Interviewer: The target is an ATP-binding cassette domain-containing protein from Fructilactobacillus sanfranciscensis.

Target sequence: MLKLSGIKMDFDTPVLRNINLQVSANERIAFLGSNGAGKTTLVRIISGSLKPTSGTVERNYNQNLDFGLMTKENTLIESFRVSEMIELTISLNKLTNVNIDEVLNEFGLLDKKKQFVSALSGGQKRKLDLLISSIKPSKLLILDEPTVGMDLETIDFFWRYMDQIKGTVITITHDFNQIDHYFD

Starting binder: EDEDDELEEEVEYYEEIFVKQFGFDYDEVEKVIDKLMPELGDVAEKLGDPGLLLELLRAAMEIMFRRYARAA

Structure prediction before any mutation:
Amino acid sequence: MLKLSGIKMDFDTPVLRNINLQVSANERIAFLGSNGAGKTTLVRIISGSLKPTSGTVERNYNQNLDFGLMTKENTLIESFRVSEMIELTISLNKLTNVNIDEVLNEFGLLDKKKQFVSALSGGQKRKLDLLISSIKPSKLLILDEPTVGMDLETIDFFWRYMDQIKGTVITITHDFNQIDHYFD
Amino acid sequence: EDEDDELEEEVEYYEEIFVKQFGFDYDEVEKVIDKLMPELGDVAEKLGDPGLLLELLRAAMEIMFRRYARAA
Repeated sequence: MLKLSGIKMDFDTPVLRNINLQVSANERIAFLGSNGAGKTTLVRIISGSLKPTSGTVERNYNQNLDFGLMTKENTLIESFRVSEMIELTISLNKLTNVNIDEVLNEFGLLDKKKQFVSALSGGQKRKLDLLISSIKPSKLLILDEPTVGMDLETIDFFWRYMDQIKGTVITITHDFNQIDHYFD
Repeated sequence: EDEDDELEEEVEYYEEIFVKQFGFDYDEVEKVIDKLMPELGDVAEKLGDPGLLLELLRAAMEIMFRRYARAA
């Protein structure tokens, strides 16, 4: 579904030298490491926001319709209410038949529906960011450091939720002990 | 550039709606938009898609419209 062939990326210095990657449908893949520069660059090449210096990217999915991304930093509008953040996501992705109360309840955020995003805890904001990043059905979902800022209970929820997501999921993380057991 | 012109036109469109439909004065509407625009820009930048800003503005302003319609 995704194939990177001979990917090179140079800024002032080489960041990616010769990346070859093949990702199949319905896989769970973890990229481990503390160096964000190379991994962030790779995420941007896969997402299409950055053109590689050389090499090819082959996608067997629609980049606009079948791709989801949860960035390392939350992409939330802090002046919005929690429900309004969901409404924004529905509007941008032209989703239909979404029950806001049901998805909020699934994420344990229903009692926060009318609160401003700015009033949420870091873990609650991260959980909301996961919700909006994954609510659209996708063939490929990239999660960049998804558990940063989550408490233990929320991390446990995250892994249960990951079991439910269809399609291929690529997770970028530095916490190899938790991730390695899950992704093998 | 063309994207900046479209963005300015959308801001003016929504300013007109808020003044005419909700009775806000122009300064209050400008304050709302000035607070919101940096947040939308930040989201577009983090997602690596600066062209997304116009779509974000349109969707966000419609949500703000509904918020104030409920409050009125």

Designer: All structures and effects here come from computational prediction rather than measurement, so real binding may differ.

Interviewer: The first mutant makes the binder substitutions K46R, G48I and E55N. What happens?

Designer: The binder's K46 forms a salt bridge with target E73, hydrogen-bonds to the N74 backbone and rests on T75, while G48 and E55 only graze target S49 and L92, respectively. The combination is predicted to weaken binding greatly, so it is dropped. R46 keeps the polar contacts and I48 reaches target L69, but binder E39 and L47 lose their packing against target E78 and T75. The binder may be shifting into a poorer fit.

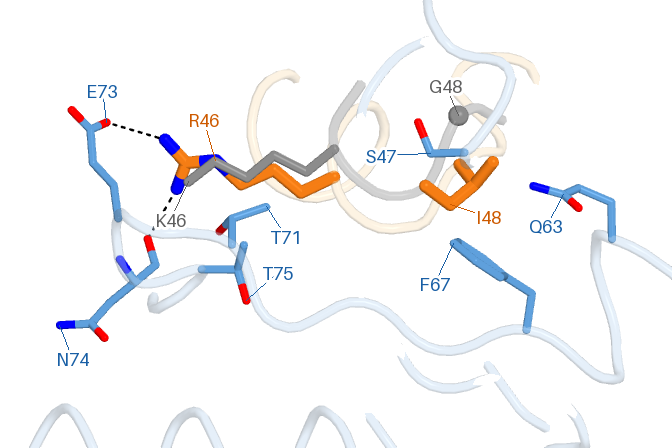
K46R and G48I near target F67, E73, N74 and T75, with the old binder overlaid on the new pose; old side chains are gray, new ones orange and target residues blue. Only one of the repeated predictions is pictured each time, with dashes for its possible hydrogen bonds; the description keeps to bonds found in a majority of the models.

Interviewer: What about I63V in the binder?

Designer: I63, in helix 3, sits among target F80, E84, E87 and L88. Valine is predicted to strengthen binding, and this becomes the best design so far. It touches the same residues, and binder E62 gains a hydrogen bond to target S91. Trimming a methyl group may let the helix settle more comfortably.

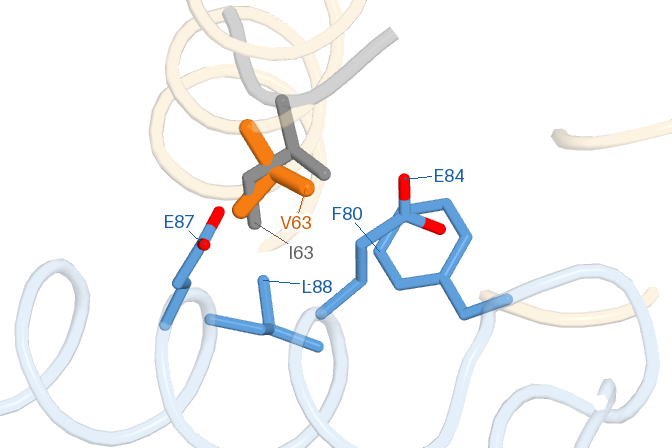
I63V beside target F80, E84, E87 and L88.

Interviewer: With V63 carried forward, what does K46I do?

Designer: It removes the helix 2 lysine that bonds to target E73 and N74. This is predicted to be harmless, but offers no gain and is not kept. Isoleucine lies against target T71, E73 and T75, while binder R66 loses its salt bridge to target E87. Nonpolar packing may offset the lost polar contacts.

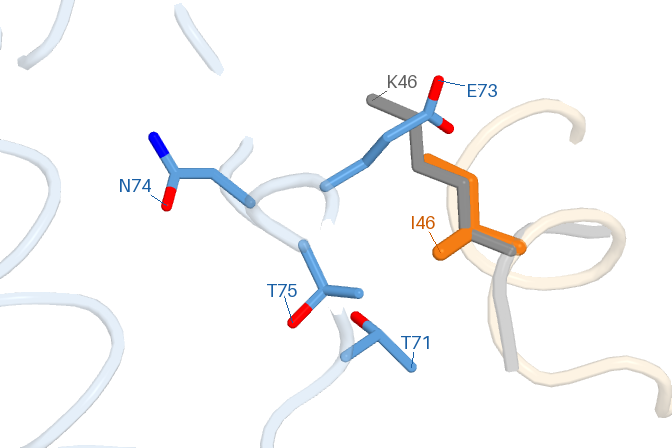
K46I beside target T71, E73, N74 and T75.

Interviewer: And K46A with A59L and E62K?

Designer: Besides that lysine, this replaces A59, which touches target S91 and L92, and E62, which bonds to S91. The mutant is predicted to be harmful and is set aside. A46 reaches only target T75, and K62 has no stable partner, although L59 adds contact with target L88. The lost polar bonds may outweigh that extra packing.

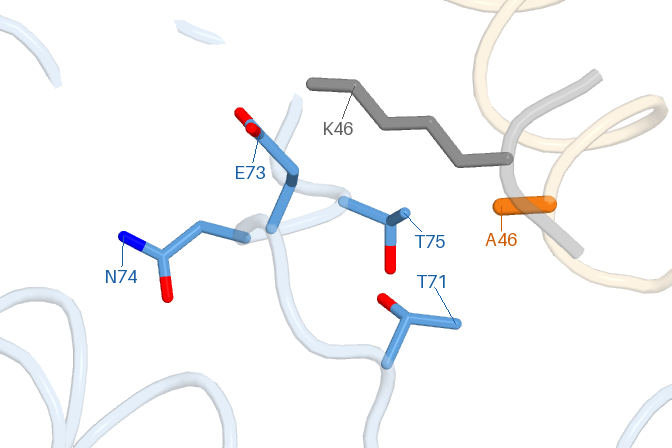
K46A with target T71, E73, N74 and T75.

Interviewer: How does the binder respond to K35R?

Designer: K35, in helix 2, has no lasting contact with the target. The substitution is predicted to leave binding about the same, so lysine stays. Arginine preserves the charge and finds no partner either.

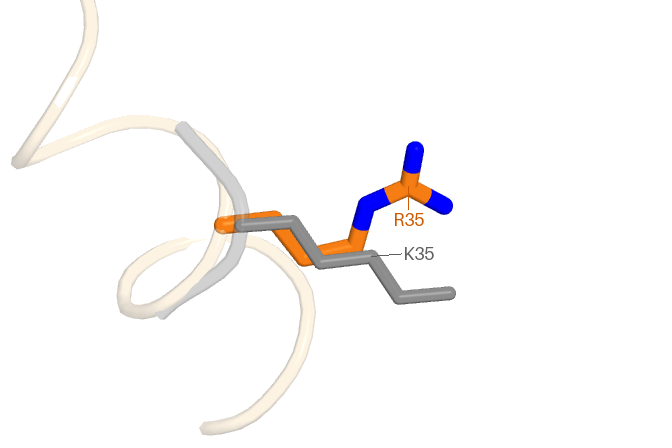
K35R, with no target residue near enough to draw.

Interviewer: What about K46T, A60I and V63Y together?

Designer: K46 engages target E73 to T75, A60 touches target F80, and V63 nestles between F80 and the target helix bearing L88. These changes are predicted to be very harmful and are discarded. The binder can no longer be placed reliably, so its new contacts are unknown. Bulkier residues at 60 and 63 may crowd F80, though neither is tested alone.

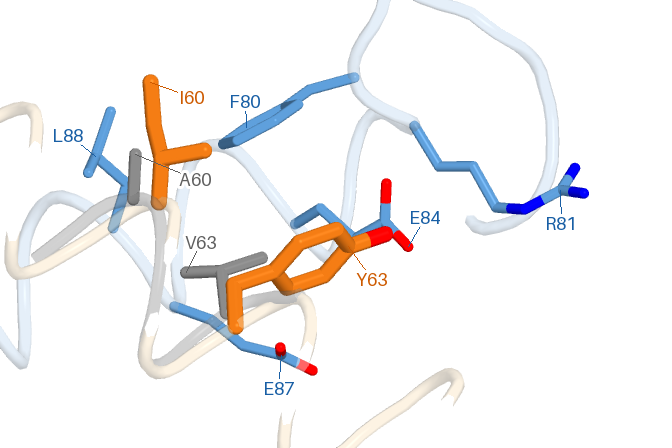
V63Y and A60I overlaid on the earlier pose, with target F80, E84, E87 and L88.

Interviewer: And L36Y, A59S and V63N?

Designer: Binder L36 and V63 both lean on target F80, while A59 meets target S91 and L92. Binding is predicted to weaken sharply, and the mutant is dropped. No dependable arrangement of the complex emerges. Adding polar groups to a largely oily patch may be costly, since they must shed water to be buried.

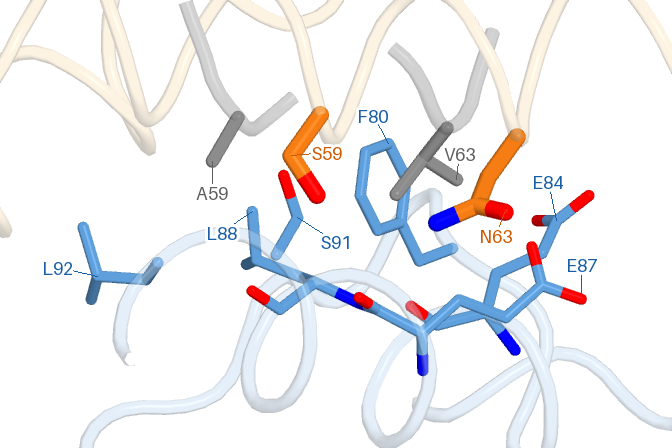
V63N and A59S overlaid on the earlier pose, with target F80, L88, S91 and L92.

Interviewer: What does G23N do?

Designer: G23 lies in a binder loop with no regular target contact. Asparagine is predicted to be neutral and is not adopted. It does not engage the target either, and the loop seems to tolerate a side chain.

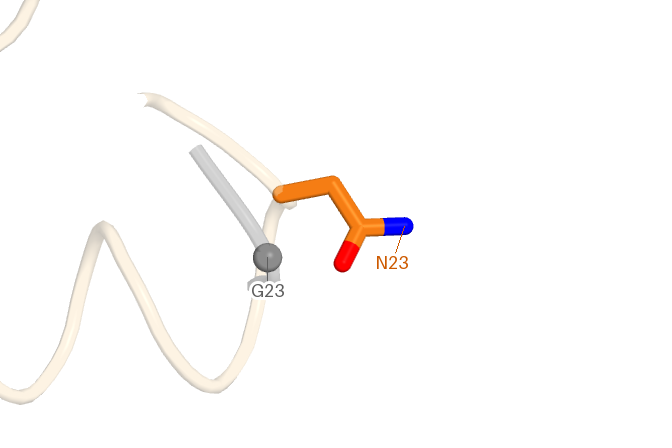
G23N, with no target residue close enough to show.

Interviewer: How about V43I?

Designer: V43, in binder helix 2, rests on target T75. Predicted binding hardly changes, so valine remains. Isoleucine also reaches target I77, but binder E39 loses its hydrogen bonds to target S79 and its packing against E78. The gain and losses may cancel.

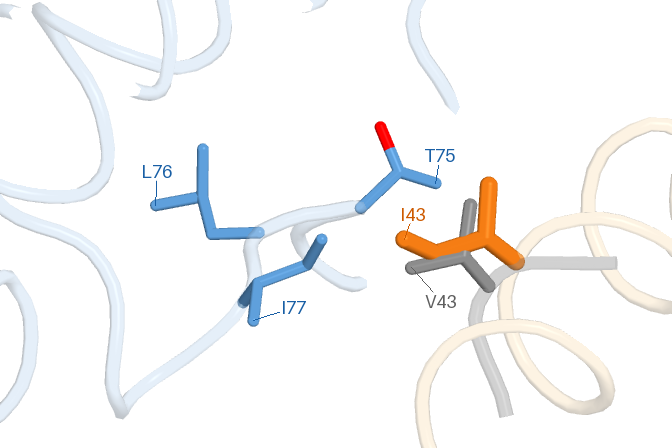
V43I beside target T75, L76 and I77.

Interviewer: Suppose V43I comes with K46I and E62G?

Designer: V43 and K46 share target T75, K46 also bonds to E73 and N74, and E62 bonds to target S91. The set is predicted to be harmless, without earning a place. The isoleucines cover target T71, E73, T75 and I77, and binder L36 also reaches I77, while G62 gives up S91. Broader packing may again compensate for polar bonds.

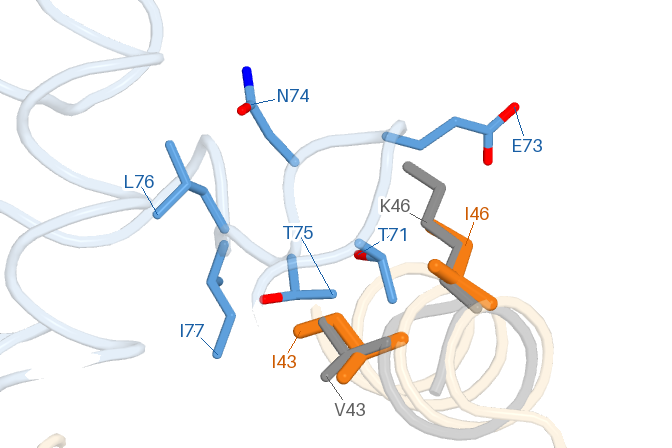
K46I and V43I with target T71, E73, T75 and I77.

Interviewer: What happens with L47W?

Designer: L47, at the end of binder helix 2, touches target T75. Tryptophan is predicted to weaken binding and is rejected. It meets target L92 instead, binder L36 moves from target F80 to I77, and binder E39 loses its bond to the S79 backbone. The large ring seems to displace the helix.

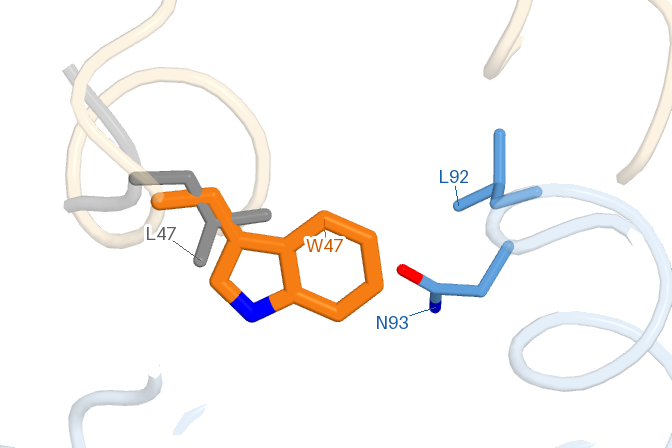
L47W near target L92 and N93, with the old binder overlaid on the new pose.

Interviewer: And K35R, L57F and A59E together?

Designer: Of the old binder residues, only A59 steadily touches the target, at S91 and L92. This mutant is predicted to be helpful and becomes the best design so far. E59 keeps that packing and takes over the S91 hydrogen bond from E62, while binder E55 and L56 gain contact with target L92 and L88, respectively. R35 and F57 have no stable target partners. E59 is a plausible cause, but F57 could adjust the binder's own packing, and the two are not tested separately.

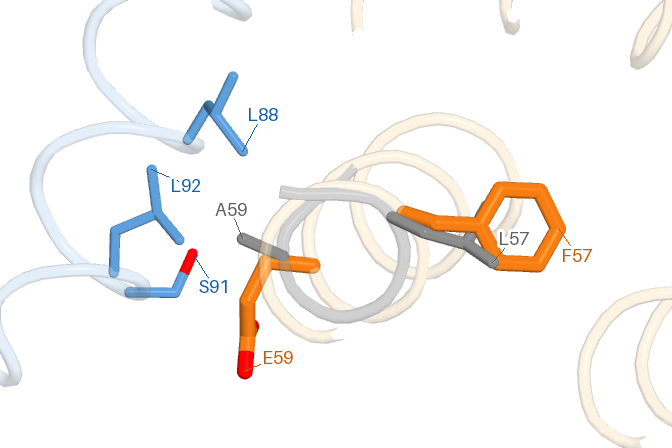
A59E and L57F with target L88, S91 and L92.

Interviewer: With those three carried forward, what does M64L do?

Designer: M64, in binder helix 3, lies against target F80. Leucine is predicted to be harmless but no better, so methionine stays. It touches the same ring, suggesting that either hydrophobic side chain serves.

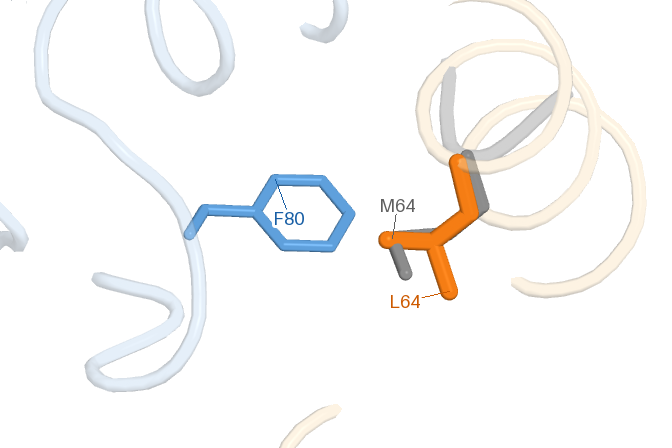
M64L beside target F80.

Interviewer: What about L47A, E55A and L56Q?

Designer: L47 touches target T75, E55 touches target L92, and L56 spans target L88 and L92. The substitutions are predicted to weaken binding severely and are not kept. The binder's position becomes uncertain. Shrinking one leucine and making another polar probably strips away useful hydrophobic surface.

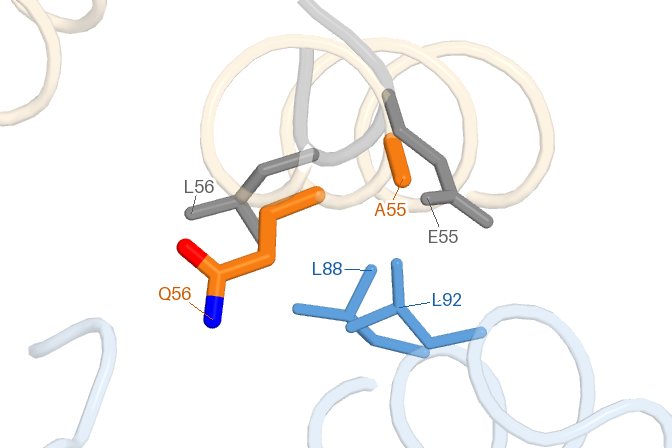
L56Q and E55A overlaid on the earlier pose, with target L88 and L92.

Interviewer: And L53A?

Designer: L53, in binder helix 3, has no consistent target contact. Alanine is predicted to be harmful, so leucine stays. A53 has no such contact either, leaving the result unexplained by the interface. Perhaps leucine supports the binder's fold.

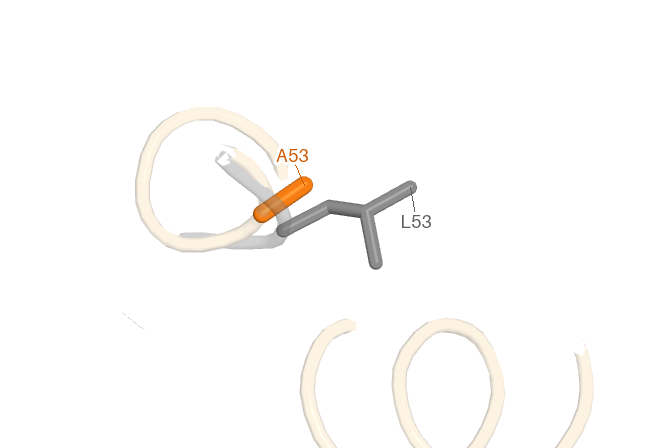
L53A, with no target residue within drawing range.

Interviewer: What does E39L do?

Designer: E39, in binder helix 2, lies against target I77 and E78, hydrogen-bonding to the backbone of E78 and S79 and to the S79 side chain. Leucine is predicted to be very harmful and is discarded. No trustworthy placement remains. A carboxylate can accept hydrogen bonds from backbone amides and a hydroxyl, whereas leucine cannot, so an anchor is probably lost.

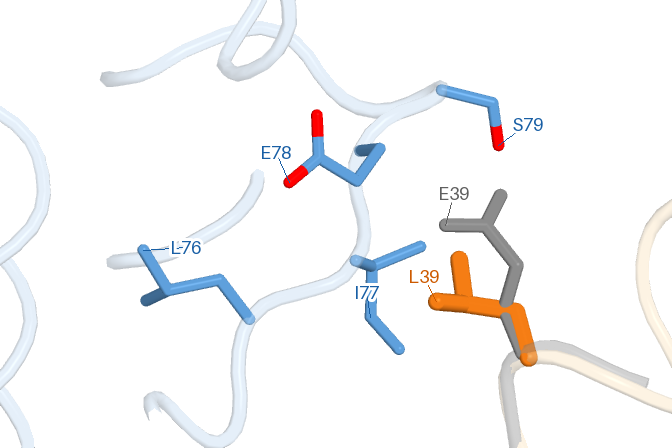
E39L overlaid on the earlier pose, with target L76, I77, E78 and S79.

Interviewer: How about E39K, E55H and R70K?

Designer: E39 holds that same loop, E55 touches target L92, and R70 forms a salt bridge with target E87. Together they are predicted to weaken binding greatly, and none is kept. The modelled complex is too uncertain to read contacts from. Charged lysine cannot accept glutamate's hydrogen bonds either, which fits the E39L result, though the other substitutions may contribute.

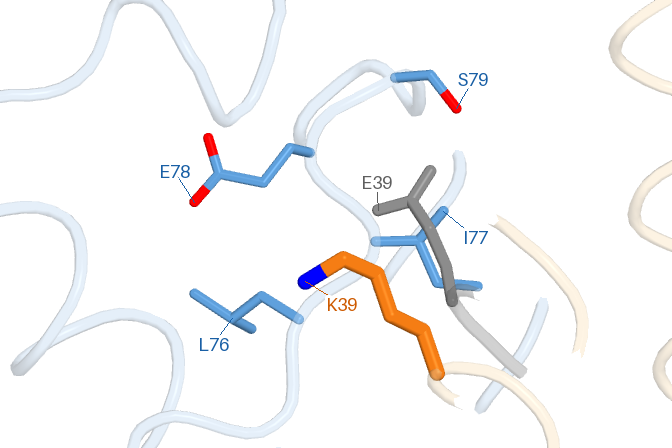
E39K with target L76, I77, E78 and S79.

Interviewer: Which design comes out best overall?

Designer: The one carrying K35R, L57F, A59E and I63V, which together are predicted to strengthen binding greatly over the start.

Final binder: EDEDDELEEEVEYYEEIFVKQFGFDYDEVEKVIDRLMPELGDVAEKLGDPGLLLELFREAMEVMFRRYARAA

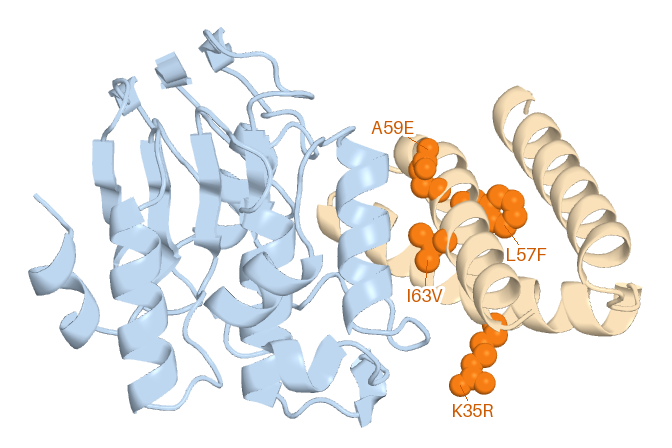
The final complex, with the target pale blue, the binder pale orange and the side chains changed from the start as orange spheres.

Interviewer: So what does this target want from a binder?

Designer: The predictions favor two helices covering a hydrophobic surface with polar edges. On helix 2, they favor glutamate at 39 to hold target E78 and S79, with aliphatic residues at 36, 40, 43 and 47 against target F80, I77 and T75. Position 46 accepts lysine or isoleucine.

On helix 3, they favor compact A60 and V63, plus methionine or leucine at 64, around target F80. Binder L56 covers target L88 and L92, and E59 bonds to target S91. Arginines at 66, 67 and 70 pair with target E84 and E87, although their individual worth is untested.

The predictions argue against leucine or lysine at 39, tryptophan at 47 and alanine at 53. Less certainly, because those substitutions come in groups, they also disfavor bulk at 60 and 63 and polar side chains at 56 and 63.